User: The target is a phage tail protein from Sphingomonadaceae.

Target sequence: MTDATTIDLRTVTLDTPVMRGEQTIASLQVRKPHGGELRGLSLSALLNLEYVALETLLTRVTIPPLIKQEVASLDPSDLIQLGSEIMDFLLPKAAKEALSPNG

Starting binder: NIIDEINRLERRRRALQKKIRYFQRLLRFLERAGDGDDDADAAAAAAFSALFGGDGDAADARRLFASRIRIILRVFYKIHARLSRRIRRLRRAA

Structure prediction before any mutation:
Amino acid sequence: MTDATTIDLRTVTLDTPVMRGEQTIASLQVRKPHGGELRGLSLSALLNLEYVALETLLTRVTIPPLIKQEVASLDPSDLIQLGSEIMDFLLPKAAKEALSPNG
Amino acid sequence: NIIDEINRLERRRRALQKKIRYFQRLLRFLERAGDGDDDADAAAAAAFSALFGGDGDAADARRLFASRIRIILRVFYKIHARLSRRIRRLRRAA
């Protein structure tokens, strides 16, 4: 029960850093979305890496938060990296357990 | 400092390799389910019904999801190869 300092964050290093004025964002963290943050989003669209769904969710769960224009400017490989973390967060426990090697 | 940069890139490559192994395992599971293995099909169908909110179409949903995993892996392999080349170049310069 040591929840005060426990945060499930995924670090993604960008191949093409995001330029924010004079600042350069070379890496991002992605956190697990809360259920309310998925409101209006199709789970299947997110798992299929559909752009509009990813754009919407990434503005909510990236640290620092990306804005839509920044998501639109991401290198496609960086978008896929971020999408893979979203996908991993959204896989239900039952699906991940089906991956376990069972005898 | 070249050594610090090598260490940073090696940590990044190790983390990426773990993600690659995870997604390779997922892809193998999805492909086994596609071979008609009854146990794998039942588990895959149940998992993807929960994900996609419906009965039926489990084979289509499985194929689509597998195609997305292949895209992710292709990107990861490319990044891994680039990291490996950068590490080799830096090691030669050190």

Reply: All structures and binding outcomes here are computer predictions, not measurements.

User: Are the binder substitutions Arg25Phe, Ala47Ser and Ile79Met likely to be harmful to binding?

Reply: Yes, likely harmful. Binder Arg25 hydrogen-bonds to the backbone of target Leu99 and rests against Pro101. Phenylalanine touches Leu99 but cannot donate that bond, a plausible cost. Ser47 loses alanine's contact with target Ala95, while Met79 still meets target Gln81. The starting design remains the baseline, the best so far.

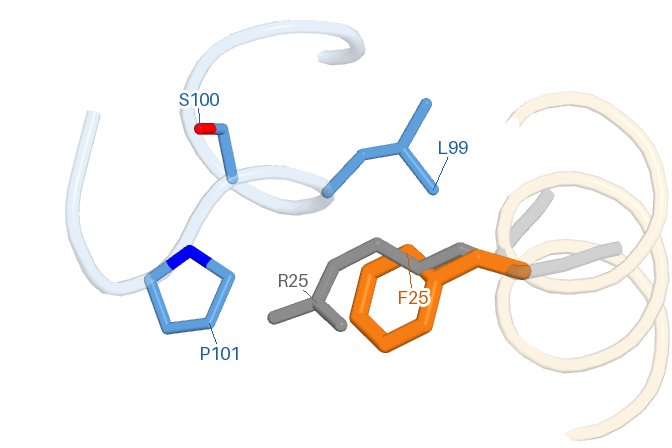
Arg25Phe is shown near target Leu99 and Pro101, with the old side chain gray, the new one orange and target residues blue. The close-ups each come from a single predicted structure, whose polar contacts are dashed; the text counts only contacts that most of the models share.

User: Do Arg68Met, Phe76His and Arg82Gln undermine what the baseline already does well?

Reply: Yes, they are predicted to undermine it severely, leaving no reliable binding arrangement. In the baseline, Arg68 bonds to the backbone of target Asn48, Phe76 touches target Gln81, and Arg82 forms a salt bridge with target Asp15. Losing both arginines may remove polar anchors.

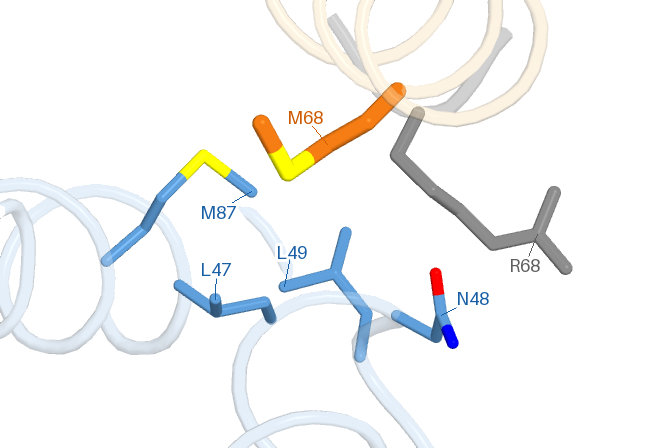
Arg68Met is overlaid on the baseline pose near target Asn48 and Leu49.

User: What are Arg25Gln, Phe65Tyr and Arg68Trp likely to do to binding?

Reply: Likely diminish it greatly. This candidate cannot be placed with confidence, so only the old contacts offer clues. Two arginines that bond to the target's backbone are replaced, and tyrosine adds a hydroxyl where binder Phe65 meets the target's nonpolar Met87 and Leu91.

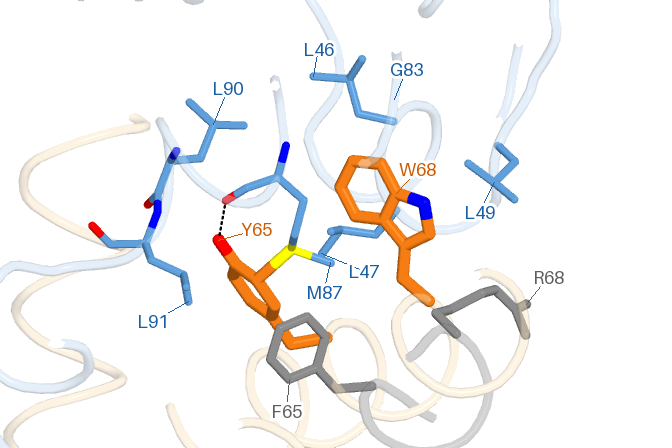
Arg68Trp and Phe65Tyr appear with target Leu49, Met87 and Leu91.

User: Is the Leu64Glu, Arg68Lys and Val75Ile candidate predicted to bind more strongly?

Reply: No, it is predicted to bind more weakly. Lys68 keeps the positive charge but loses the backbone bond to target Asn48 and the contact with Leu49, suggesting that arginine's reach and shape matter. Glu64 and Ile75 keep their predecessors' partners.

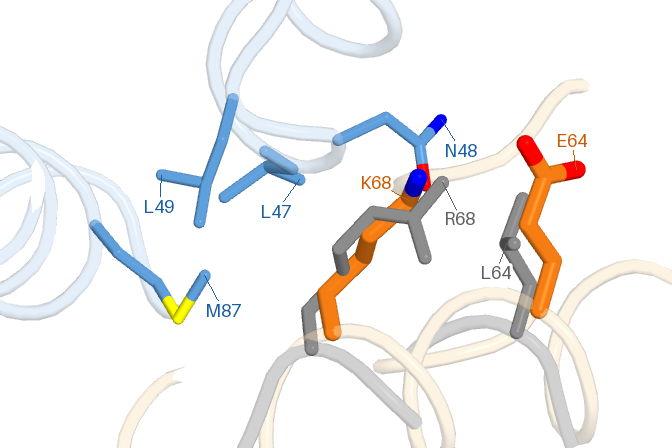
Arg68Lys and Leu64Glu are drawn beside target Asn48 and Leu49.

User: Are Phe48Leu, Phe52Leu and Ala93Leu likely to harm binding?

Reply: No, they are likely beneficial, and this candidate becomes the baseline. In the binder's second helix, Leu48 now grazes target Leu91 and Pro92, while Leu52 keeps target Leu47 but leaves Ser44. Neighboring binder Leu51 gains target Leu43, so the smaller side chains may let this helix settle better. Leu93 makes no lasting contact, and binder Ala47 and Phe76 loosen from target Ala95 and Gln81, respectively. No single substitution can take the credit.

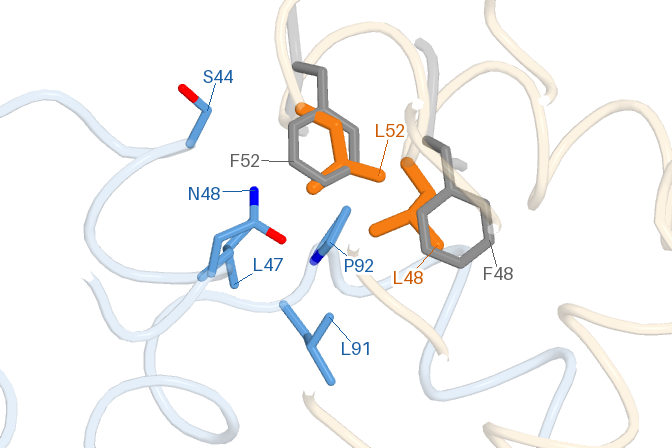
Phe52Leu and Phe48Leu appear with target Ser44, Leu47, Leu91 and Pro92.

User: Do Arg12Asn, Leu64Ser and Val75Gly undermine the baseline?

Reply: Yes, the predicted loss is large. Asn12 still meets target Thr13, but Ser64 only brushes target Asn48. Gly75 scarcely reaches target Ser77, and both it and binder Ile71 lose target Ile80. Despite new contacts elsewhere, the third helix probably suffers from thinner packing and glycine's flexibility.

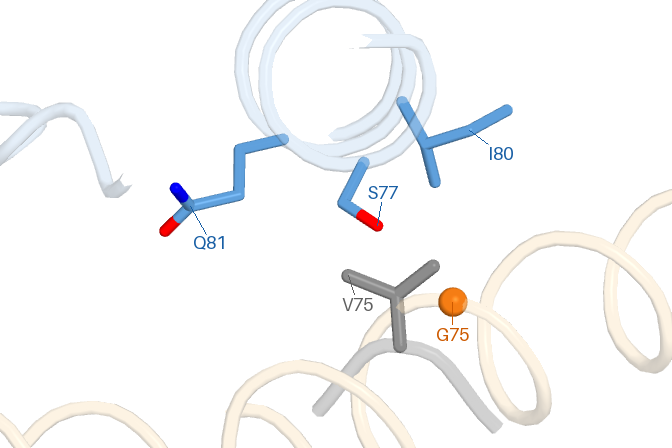
Val75Gly is shown with target Ser77, Ile80 and Gln81.

User: What are Ala43Pro, Val75Thr and Ala94Leu likely to do to binding?

Reply: Likely nothing much, so the baseline stays. Threonine is branched like valine and preserves the contacts with target Ser77 and Ile80, which suggests a hydroxyl is tolerated here. Binder positions 43 and 94 have no stable target partner before or after.

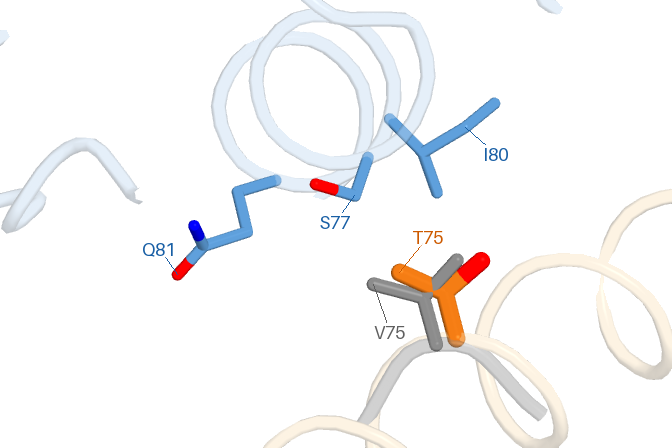
Val75Thr is drawn beside target Ser77, Ile80 and Gln81.

User: Is the Leu26Met, Leu52Arg, Ile72Lys and Ile79Phe candidate predicted to bind more strongly?

Reply: No, it is predicted to bind far more weakly, in a different pose. Binder Ile72 sits among target Leu49, Ile80, Ser84 and Met87, whereas lysine merely skims Asn48. That largely nonpolar patch probably disfavors a buried charge. Arg52 and Phe79 lose their footing, and Met26 shifts from target Leu99 to Leu91.

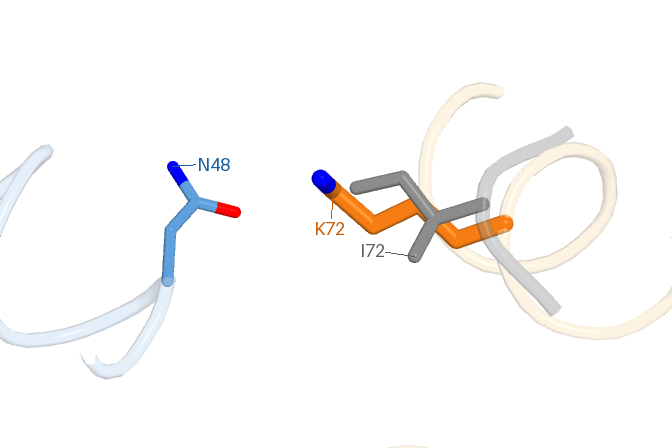
Ile72Lys appears near target Asn48, with the old binder overlaid on the new pose.

User: Are Arg12Asp, Gly53Ala, Ile72Val and Ile79Glu likely to be harmful to binding?

Reply: Yes, likely harmful. Glu79 puts a negative charge near target Asp15, where repulsion is plausible. Asp12 loses target Thr13, the shorter Val72 no longer reaches target Leu49, and Ala53 gives up a faint touch on target Ser44. Binder Leu51 also slips off target Leu47.

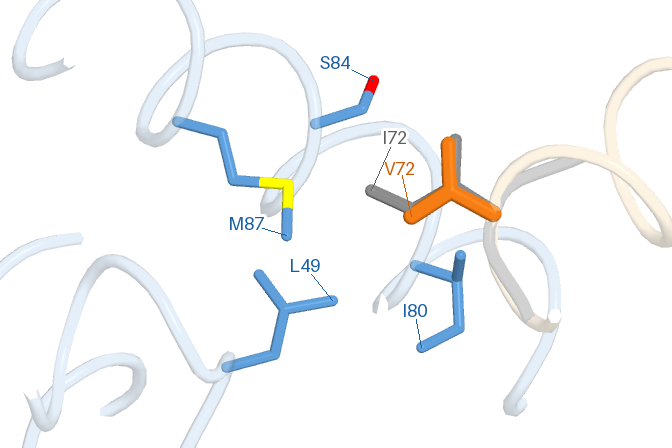
Ile72Val is shown among target Leu49, Ile80, Ser84 and Met87.

User: Do Lys19Arg, Phe29His and Leu52Met undermine the baseline's strengths?

Reply: Yes, predicted binding falls sharply. Arg19 keeps lysine's salt bridge to target Glu85, adds one to Asp88 and hydrogen-bonds to Ser84, but also approaches the target's positive Arg10. His29 and Met52 retain target Leu99 and Leu47, respectively. Repulsion or histidine's polarity may contribute, though the contacts do not readily explain so large a loss.

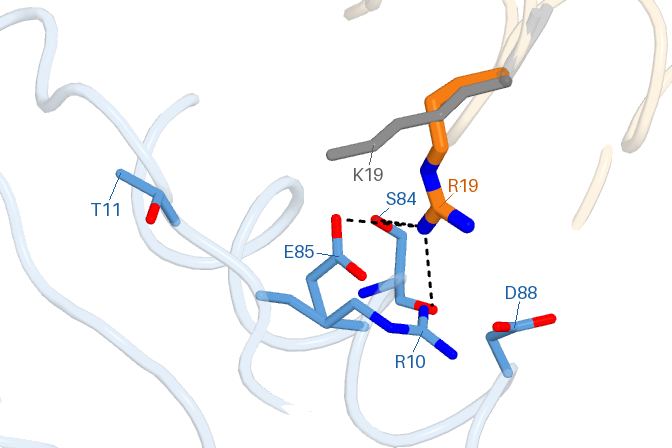
Lys19Arg appears with target Arg10, Ser84, Glu85 and Asp88.

User: What are Arg25Phe, Leu26Val, Phe29Leu and Ala44Met likely to do to binding?

Reply: Likely diminish it greatly. Phe25 and Leu29 still touch target Leu99, but the hydrogen bond to its backbone disappears, and binder Val26 and Tyr22 both lose contact with it. The first helix seems to relax its hold on this end of the target. Met44, like alanine, makes only glancing contact.

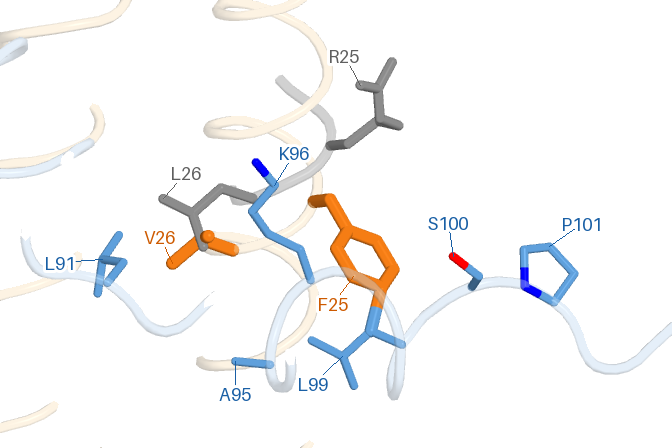
Arg25Phe and Leu26Val are drawn near target Leu91, Leu99 and Pro101.

User: Is the Gly53Tyr, Leu64His, Arg68Tyr and Ile71Leu candidate predicted to bind more strongly?

Reply: No, much weaker binding is expected. Tyr68 lies against target Asn48 and Leu49 without arginine's backbone bond, again hinting that the bond matters. His64 hardly reaches target Asn48, Tyr53 loses glycine's slight contact with target Ser44, and Leu71 stays on target Ile80.

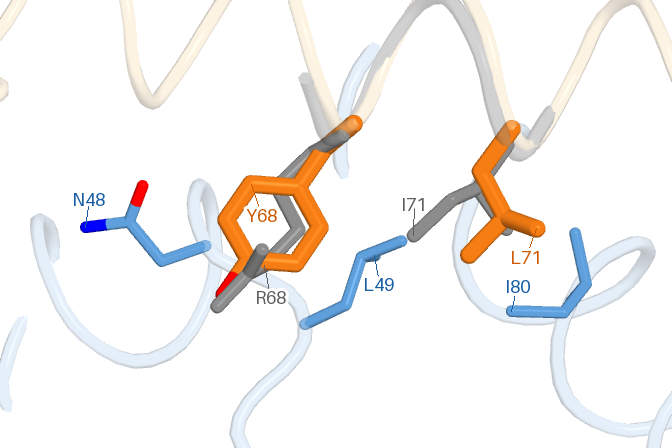
Arg68Tyr and Ile71Leu appear with target Asn48, Leu49 and Ile80.

User: Are Asp39Pro, Tyr77His and Ile79Val likely to harm binding?

Reply: No, they are likely neutral, and are not carried forward. Binder positions 39 and 77 make no persistent contact either way. Val79 only grazes target Gln81 and Asp15, so isoleucine's firmer contact with Gln81 seems dispensable.

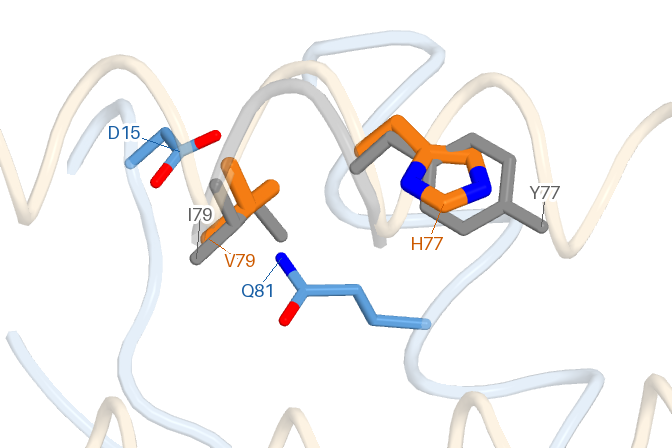
Ile79Val and Tyr77His are shown with target Asp15 and Gln81.

User: Do Lys19Asp, Leu51Phe, Arg68Leu and Val75Ala undermine the baseline?

Reply: Yes, severely in the prediction, with no trustworthy pose. Judging from the old contacts, Asp19 would face target Glu85 with a like charge, and Phe51 might crowd leucine's place among target Leu43, Leu47 and Pro92. Leu68 cannot make arginine's hydrogen bond, and Ala75 offers target Ile80 less surface.

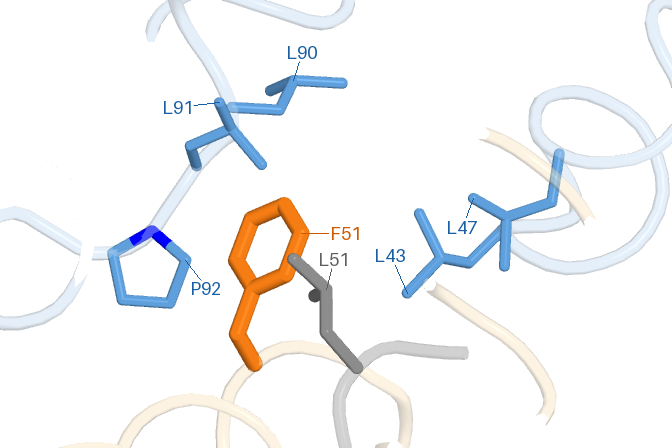
Leu51Phe is drawn among target Leu43, Leu47 and Pro92.

User: What are Arg12Gln, Leu26Met and Phe76Met likely to do to binding?

Reply: Likely diminish it a great deal. Gln12 retains target Thr13, Met26 keeps target Leu99 and adds Leu91, and position 76 remains marginal. Binder Leu51 does lose target Leu43, but these modest shifts leave the size of the drop unexplained.

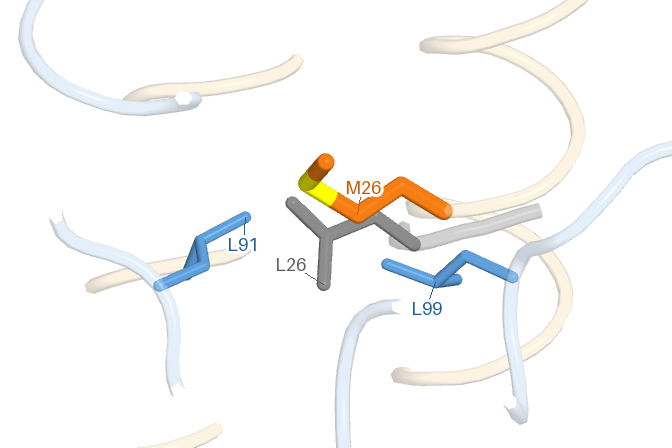
Leu26Met appears beside target Leu91 and Leu99.

User: Is the Lys19Asn, Tyr22Leu, Gly53Leu and Arg82Asn candidate predicted to bind more strongly?

Reply: No, it is predicted to bind far more weakly, and its placement is uncertain. Binder Lys19, Tyr22 and Arg82 normally engage target Glu85, Asp88 and Asp15, respectively. Removing the charges and the hydroxyl probably leaves those acids poorly partnered. Leucine may also suit the loop at binder position 53 less well than glycine.

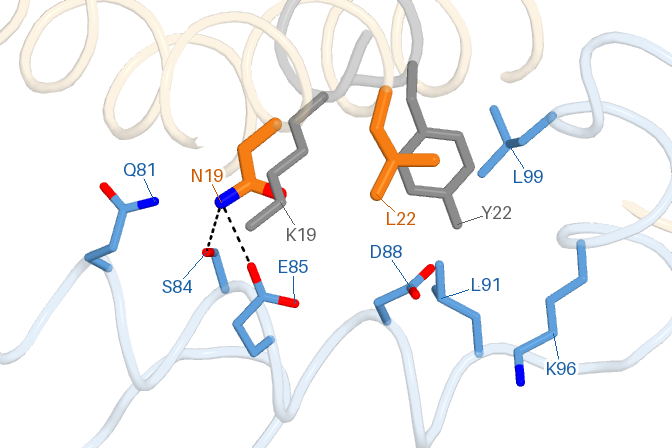
Tyr22Leu and Lys19Asn are shown with target Glu85, Asp88 and Leu99.

User: Are Ala45Arg, Ile71Leu, Val75Thr and Ala94Leu likely to be harmful to binding?

Reply: No, likely beneficial, and all four enter the baseline. Leu71 keeps target Ile80, Thr75 keeps target Ser77 and Ile80, and Arg45 and Leu94 have no consistent partner. Elsewhere, binder Leu48 gains target Ala95, and Phe76 regains target Gln81. Subtle reseating may be responsible, but the contacts do not single out a cause. Val75Thr and Ala94Leu also occur in a neutral candidate and Ile71Leu in a much poorer one, so the accompanying changes matter.

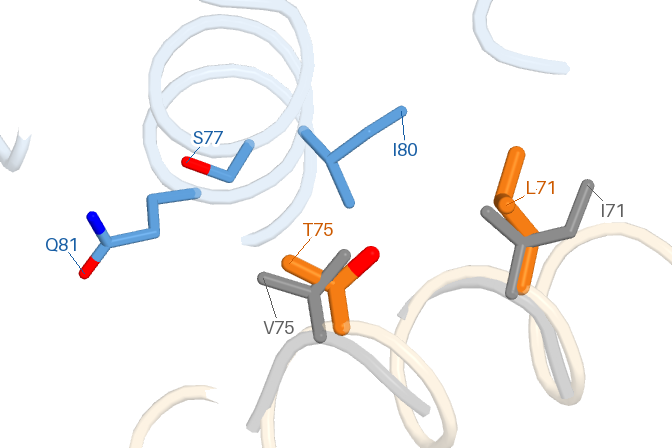
Val75Thr and Ile71Leu appear with target Ser77, Ile80 and Gln81.

User: Do Ala43Asn, Phe65Tyr and Leu71Ser undermine what this baseline does well?

Reply: Yes, they are predicted to undermine it badly. Tyr65 keeps target Leu47 and Met87 but loses Leu91, and the small Ser71 scarcely meets target Ile80. Both add polarity against hydrophobic surfaces, which may outweigh a new contact between binder Phe23 and target Met87. Position 43 still just brushes target Ala94.

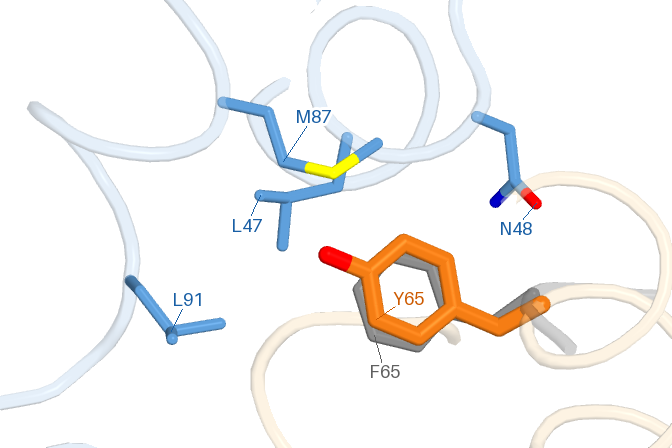
Phe65Tyr is drawn near target Leu47, Met87 and Leu91.

User: What are Arg12Leu, Leu48Arg, Leu52Phe and Leu71Ala likely to do to binding?

Reply: Likely diminish it greatly, and no dependable pose emerges. In this baseline, Arg12 bonds to the backbone of target Thr13 and pairs with Asp15, neither of which a leucine side chain can do. Arg48 would bring charge to target Pro92 and Ala95, Phe52 restores bulk beside target Leu47, and Ala71 may fall short of target Ile80.

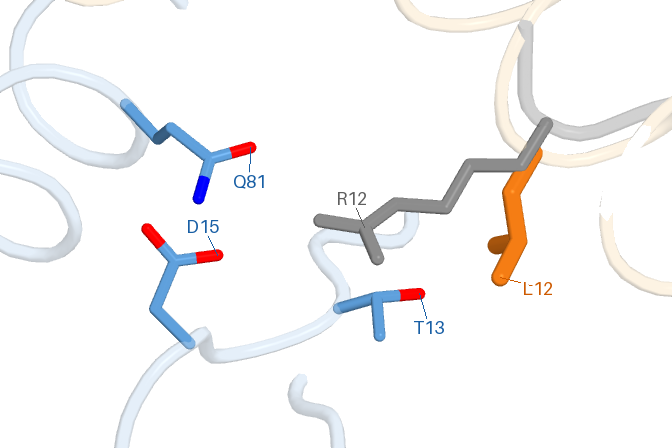
Arg12Leu is overlaid on the baseline pose near target Thr13 and Asp15.

User: Which design comes out best, and what does this target want from a binder?

Reply: The best combines Phe48Leu, Phe52Leu and Ala93Leu with Ala45Arg, Ile71Leu, Val75Thr and Ala94Leu. It is predicted to bind far better than the start, with a confidently modelled interface.

Final binder: NIIDEINRLERRRRALQKKIRYFQRLLRFLERAGDGDDDADAAARAALSALLGGDGDAADARRLFASRIRLILRTFYKIHARLSRRIRRLRRLL

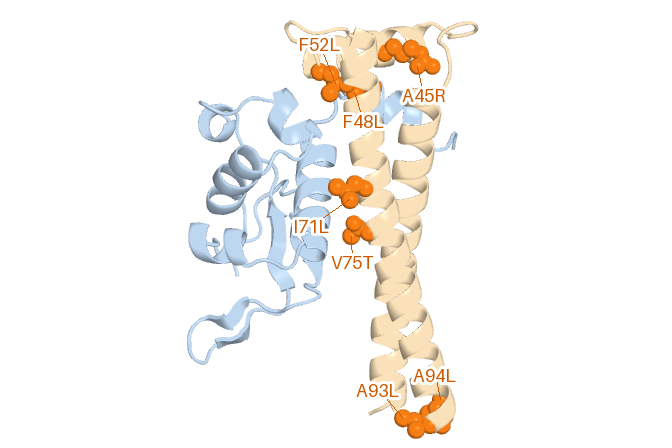
The final complex shows the target in pale blue and the binder in pale orange, with side chains that differ from the start as orange spheres.

The predictions favor a hydrophobic center with polar anchors around it, though each position's role is inferred from grouped substitutions. In the second helix, leucines at 48, 51 and 52 cover target Leu43, Leu47, Pro92 and Ala95. In the third, Phe65, Ile69, Leu71 and Ile72 supply nonpolar bulk around target Ile80 and Met87, and position 75 suits a small branched side chain, valine or threonine. In the first, Leu26 and Phe29 rest against target Leu99.

Around that center, the favored binder offers Arg12 and Arg82 to target Asp15, Lys19 to target Glu85, and Tyr22 to target Asp88. It also keeps Arg25 and Arg68 for hydrogen bonds to the target's backbone at Leu99 and Asn48, and every candidate replacing either fares worse. The predictions disfavor candidates that put charge at binder positions 48, 52 or 72, acids at 12, 19 or 79, tyrosine at 65, or very small side chains at 71 and 75.